The target is a bacterial YCII-related domain-containing protein.

Target sequence: MKVIKKTFILLFDPGPNWDEKKEVEEQDYWDKHAKFIDKLFTKGKVVITGPIIHYDRIVIIYDAKDESEIRITFKDDPFIKNGILYLESVMEWNIRLDQRDK

Starting minibinder sequence: SEELREMQRMARRRGVRFIKEVKRAGPEGASEEDQEKAAELKELVMQLIQAELSGDEAAARRLTAEIARVLQ

Backbone model:
């Protein structure tokens, strides 16, 4: 149930266990991470996500009450727990236009 | 504070960068001392990430300082 929500840009950078020779979907723990993200997507929390092409950085557009909720949630992300990624930035943004709105 | 959060960010980035450079160099390209530093930094960076997510500011400050010390 969402009483109050805001939209955030989440930036994830490679962590100490990131393998530079592998794409994100080839990293250790990918299957567990994908299931974690899929659950959040099904709940409507993860809105849009994907790696930035030619960069070792992942973006998630995320709906949450506040930054605290985000940090608590991603403590359980298998990629975070195992040092594949870390959450570099949490930035609330003011969406002025959204062609993909549904 | 903002300055403390920036120091934390820098410690994470520098620590991960060092770990990656040692890994890229491989066992024949990196000294045993550097390999030991990389292993220590891996543990410290993992702990810093978890402290930041848990909101444990005292641990995050301590770990940030320790990472900076190892990198000197």
């Amino acid at each position: 149930m969402k009483v109050i929500k805001k939209t955030f840009i989440l930036l994830f950078d490679p962590g100490p266990n990131w393998d530079e020779k592998k794409e994100v979907e080839e990293q250790d723990y990918w299957d567990k991470h994908a299931k974690f993200i899929d659950k959040l997507f099904t709940k409507g929390k993860v809105v849009i996500t994907g790696p930035i092409i030619h960069y070792d950085r992942i973006v998630i557009i995320y709906d949450a009450k506040d930054e605290s909720e985000i940090r608590i949630t991603f403590k359980d992300d298998p990629f975070i727990k195992n040092g594949i990624l870390y959450l570099e930035s949490v930035m609330e943004w003011n969406i002025r236009l959204d062609q993909r709105d549904k | 504070s903002e300055e403390l959060r920036e120091m934390q960010r820098m410690a994470r980035r520098r620590g991960v960068r060092f770990i990656k450079e040692v890994k890229r160099a491989g066992p024949e390209g990196a000294s045993e001392e550097d390999q030991e530093k990389a292993a220590e930094l891996k543990e410290l960076v993992m702990q810093l990430i978890q402290a930041e997510l848990s909101g444990d500011e005292a641990a995050a400050r301590r770990l940030t300082a320790e990472i900076a010390r190892v990198l000197q």

All structures and binding effects described here are inferred by computation, and none has been observed experimentally.

The first variant, R12Y/I49V, is favored by the calculation over the starting design and becomes the running best. R12, on the binder's first helix, lies against target Y86 and forms a salt bridge with target E88; tyrosine keeps the contact with the ring but gives up the charge pair. On the second helix, V49 reaches the same Y86 as isoleucine does, with a smaller side chain. Either change could improve the fit around this ring, and the variant does not separate them.

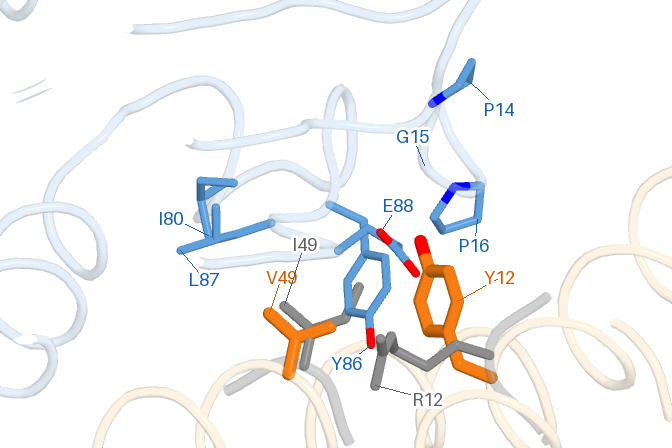
R12Y/I49V near target Y86, L87 and E88, with old side chains in gray, new ones in orange and target residues in blue. Each close-up shows one of several predicted models, with close polar atoms joined by dashes; the description keeps to bonds found in a majority of the models.

With Q50A/L53H the calculation has no real preference, and the running best stays. Binder L53 rests against target R71 and K75. Histidine keeps both, adds F74, I80 and L87, and hydrogen-bonds to the R71 backbone, while alanine at 50 loses the glutamine's faint contact with target K75, I80 and K81. The effects may cancel, or both may be small.

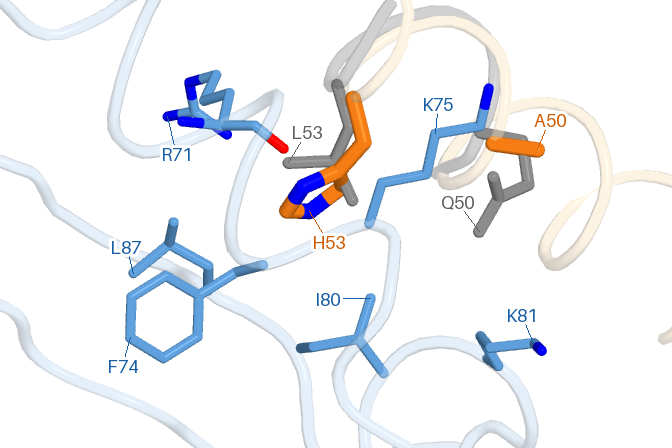
Q50A/L53H beside target R71, F74, K75, I80, K81 and L87.

V16L/E52I is strongly disfavored, and the complex can no longer be modelled with confidence. In the running best, binder V16 only grazes target P16, and binder E52 only grazes target R71 and Y86. Such light contacts do not explain so large a loss, although leucine may need more room than is available beside the proline.

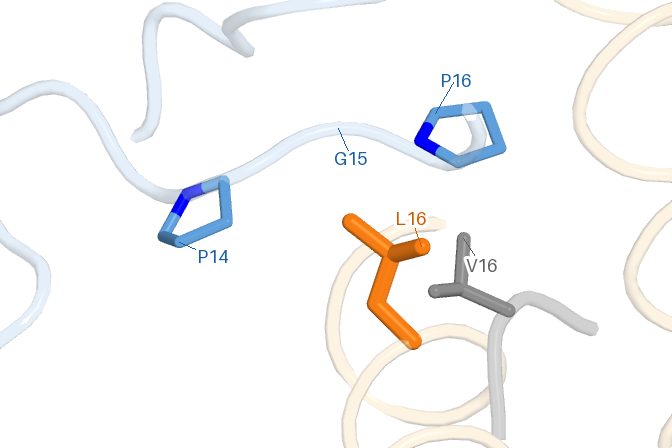
V16L next to target P14, G15 and P16.

The calculation disfavors R9W/R13W. Tryptophan at 9 merely brushes target Y86, much as the arginine does, and tryptophan at 13 trades a salt bridge with target E88 for no lasting contact. Further along the helix, binder R24 loses its salt bridge with target E20. The large rings seem to find no surface to cover.

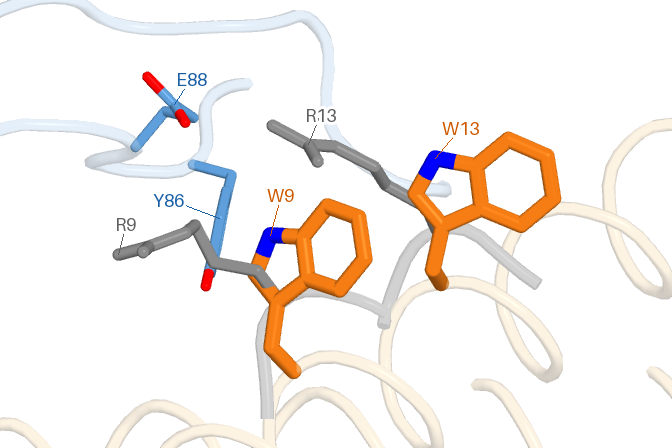
R9W/R13W near target Y86 and E88.

R5F/R13S is heavily disfavored and yields no reliable docking. Phenylalanine removes a potential repulsion between binder R5 and target R71, but serine is too short and lacks the charge to replace R13's salt bridge with target E88. Without a trustworthy structure, the loss cannot be assigned to either mutation.

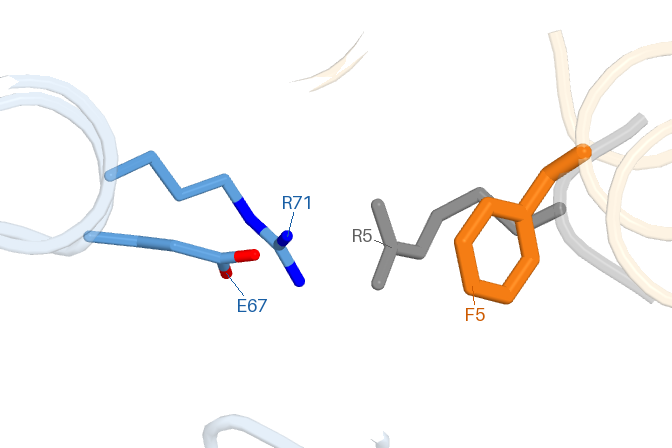
R5F beside target E67 and R71.

K42H/L53D is also disfavored by a wide margin, with the binder's placement left uncertain. The mutations disturb opposite ends of the second helix's contact surface: K42 lies on target P16 and hydrogen-bonds to N17, while L53 lies on target R71 and K75. Aspartate might seem a good partner for those basic residues, but leucine probably uses the hydrocarbon parts of their side chains, which a short carboxylate covers poorly.

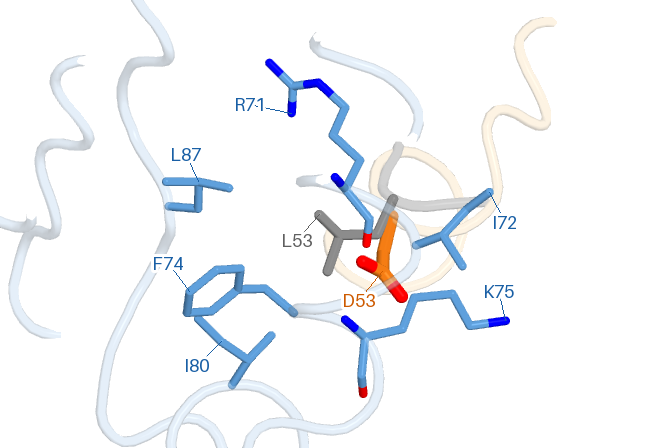
L53D, laid onto the earlier design's pose, among target R71, F74, K75, I80 and L87.

For Y12R/M46Q, the calculation comes down strongly against the variant. The restored R12 sits on target Y86 and hydrogen-bonds to the E88 backbone. Binder M46 lies against target N82 and G83, whereas glutamine instead hydrogen-bonds to the backbone of I80 and K81. These new bonds may be a poor exchange for methionine's nonpolar packing, since polar groups must shed water to form them.

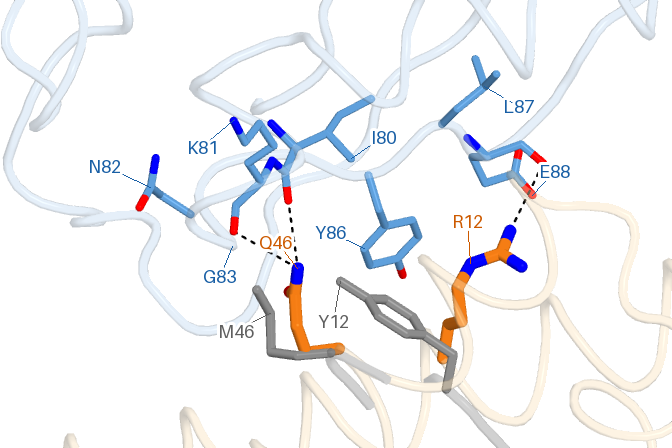
Y12R/M46Q with target I80, K81, N82, G83, Y86 and E88.

K42Y/L53E is disfavored. Tyrosine at 42 preserves the lysine's contact with target P16 and its hydrogen bond to N17, and also packs against N17. Glutamate at 53 still touches target K75 but leaves R71, and forms a salt bridge with neither. That makes position 53 the likelier source of the loss.

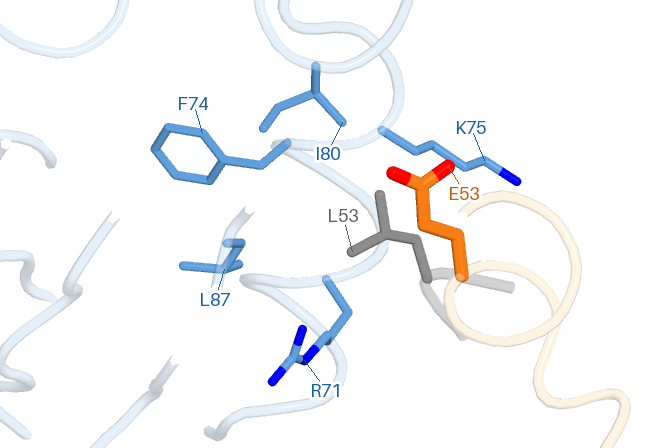
L53E beside target R71, F74, K75, I80 and L87.

On its own, L53E is strongly disfavored, and no dependable complex emerges. This isolates the cost of replacing the leucine that lies on target R71 and K75, and suggests that K42Y softens the damage in the preceding variant. Despite its positive charges, this patch, with target F74, I80 and L87 close by, appears to prefer a nonpolar partner to an acid.

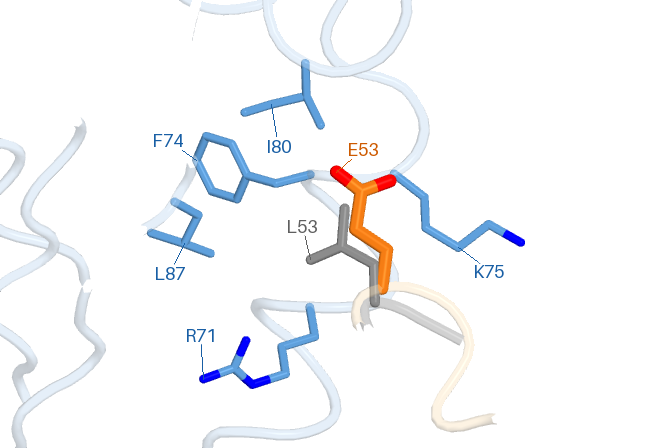
L53E, laid onto the earlier design's pose, near target R71, F74, K75, I80 and L87.

The calculation sharply disfavors Y12M/L53Y and cannot place the binder convincingly. Methionine removes the binder ring that lies on target Y86, and tyrosine replaces the leucine on target R71 and K75. Since histidine is accommodated at 53, a ring as such is not excluded; tyrosine may be too large, though Y12M could also be responsible.

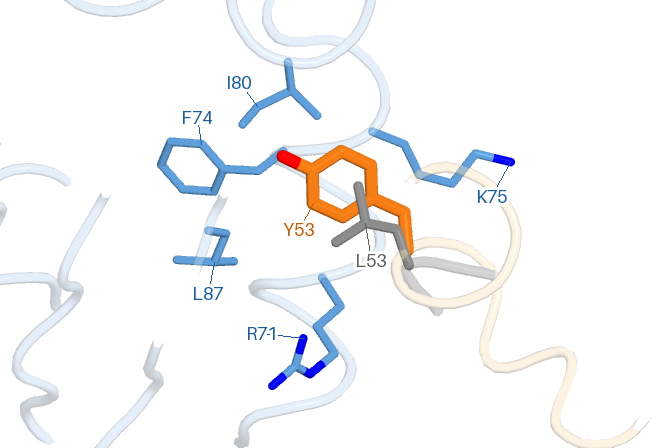
L53Y, laid onto the earlier design's pose, among target R71, F74, K75, I80 and L87.

R5F/R9M comes out disfavored. Locally it looks attractive: F5 packs against target R71 instead of bringing a like charge near it, and M9 settles on target Y86, which the arginine hardly reaches. But binder L53 loses R71 and binder V49 loses Y86. The first helix seems to gain these contacts at the expense of the second.

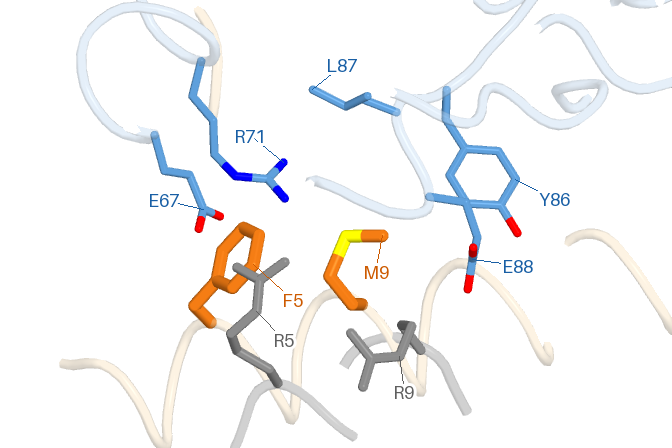
R5F/R9M near target E67, R71, Y86 and E88.

R9A/E52R is disfavored by a large margin. Alanine gives up R9's slight contact with target Y86 and E88. Arginine at 52 hydrogen-bonds to Y86, but puts a positive charge near target R71 where the binder had a negative one. Repulsion may contribute, although the earlier loss with uncharged isoleucine suggests that removing the glutamate could itself be costly.

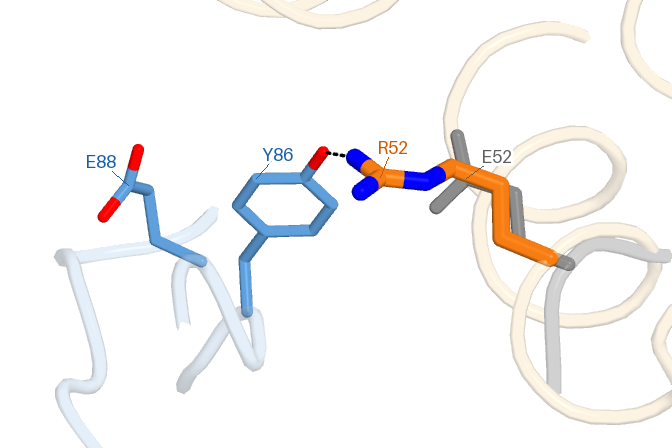
E52R beside target Y86 and E88.

K20Q/Q50M is favored by the calculation and takes over as the running best. Binder K20 only skims the target loop around P16, whereas glutamine hydrogen-bonds to the backbone of G15 and W18 and lies against E20. An amide can both donate and accept hydrogen bonds, which suits exposed backbone. Binder I19 and K23 now engage target P16 as well. On the second helix, M50 turns a marginal contact into packing on target K75, so both mutations could contribute.

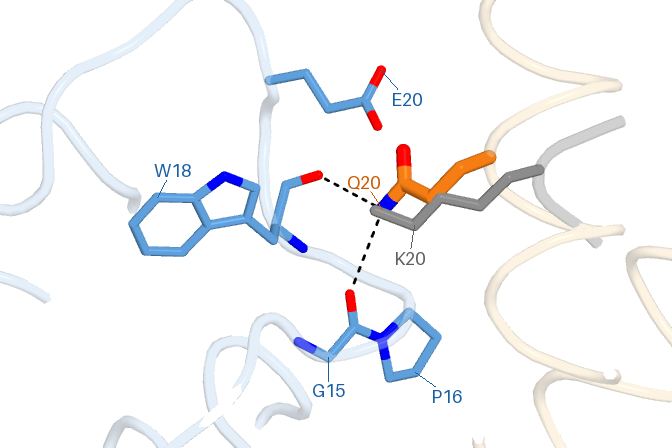
K20Q at the target loop containing G15, P16, W18 and E20.

The calculation disfavors V49L. Valine sits on target Y86, but leucine leaves that ring and only brushes target I80 through G83. The whole binder shifts: its Q20 loses the hydrogen bond to target W18, its I19 leaves target P16, and its R9 exchanges a salt bridge with target E88 for a position beside R71. Valine and isoleucine both hold Y86, so branching close to the backbone probably matters here.

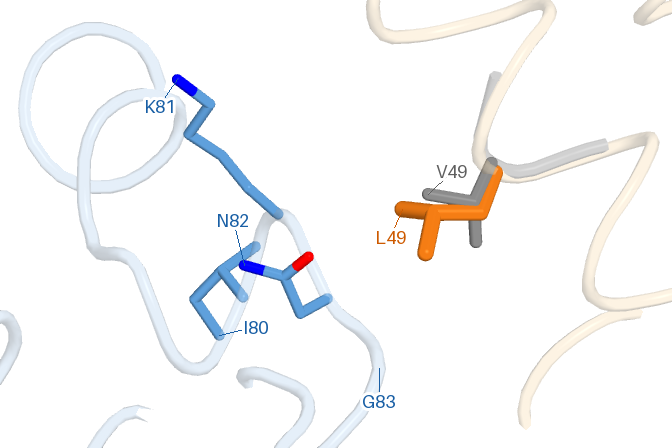
V49L near target I80, K81, N82 and G83, with the old binder laid onto the new pose.

I19L/M46Y is strongly disfavored, leaving no credible binding arrangement. Binder I19 lies on target P16 and binder M46 on target N82. A rigid tyrosine may not fit where flexible methionine does, and leucine presents a different shape to the proline. Both replacements of M46 accompany large losses, but neither is tested alone.

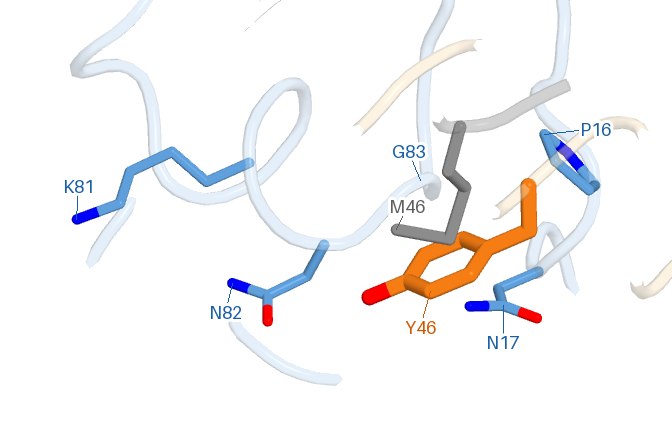
M46Y beside target P16, N17, K81, N82 and G83.

Y12R by itself is favored and becomes the running best. Arginine keeps the contact with target Y86 and restores the salt bridge with target E88, using both its long stem and its charged tip. In hindsight, this points to I49V as the useful part of the first variant and M46Q as the harmful part of Y12R/M46Q, although the surrounding sequence has changed since then.

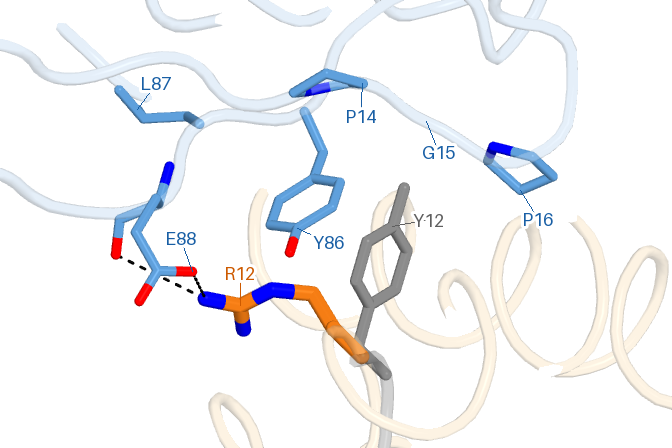
Y12R next to target Y86, L87 and E88.

R13M/I19V is favored by the calculation, and both mutations are kept. Methionine at 13 only grazes target Y86; it gives up the salt bridge with target E88 but also removes a positive charge near target R57. With binder R12 now pairing with E88, that salt bridge may be dispensable. The smaller V19 still rests on target P16, and binder M46 gains contact with that proline too. The credit cannot be divided between the mutations.

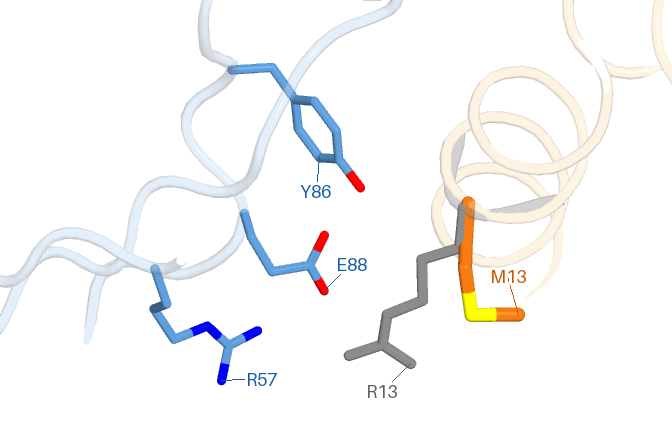
R13M near target R57, Y86 and E88.

This variant is the best overall. It differs from the start by R13M/I19V/K20Q/I49V/Q50M, is strongly favored over it, and has a confidently predicted interface.

Final sequence: SEELREMQRMARMRGVRFVQEVKRAGPEGASEEDQEKAAELKELVMQLVMAELSGDEAAARRLTAEIARVLQ

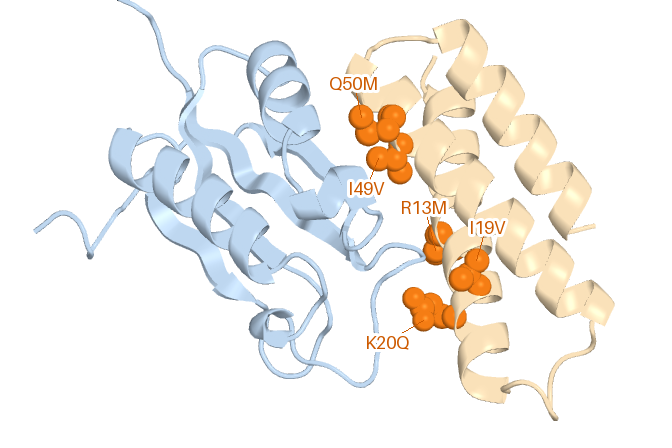
The final complex, with the target in pale blue, the binder in pale orange and the side chains that differ from the start as orange spheres.

The predictions favor a binder that surrounds target P16 with modestly sized nonpolar side chains, here V16, V19, V45 and M46, the last also covering target N82 and G83. The rest of the P16 loop suits polar partners: binder Q20 and K23 bond to its backbone, K42 to N17, and R24 pairs with E20. At target Y86 and E88, they favor a compact, beta-branched residue at 49 and arginine at 12, with R9 alongside; position 13 need not be charged. At target R71 and K75, they favor nonpolar packing from L53 and M50, with S54 hydrogen-bonding to K75.

The clearest things to avoid are an acid at 53, leucine at 49 and, in the later design, tyrosine in place of R12. With less certainty, because the mutations come in pairs, the predictions also argue against replacing M46, E52, R5 or R9, enlarging V16, or putting large aromatic rings at 13 or 53.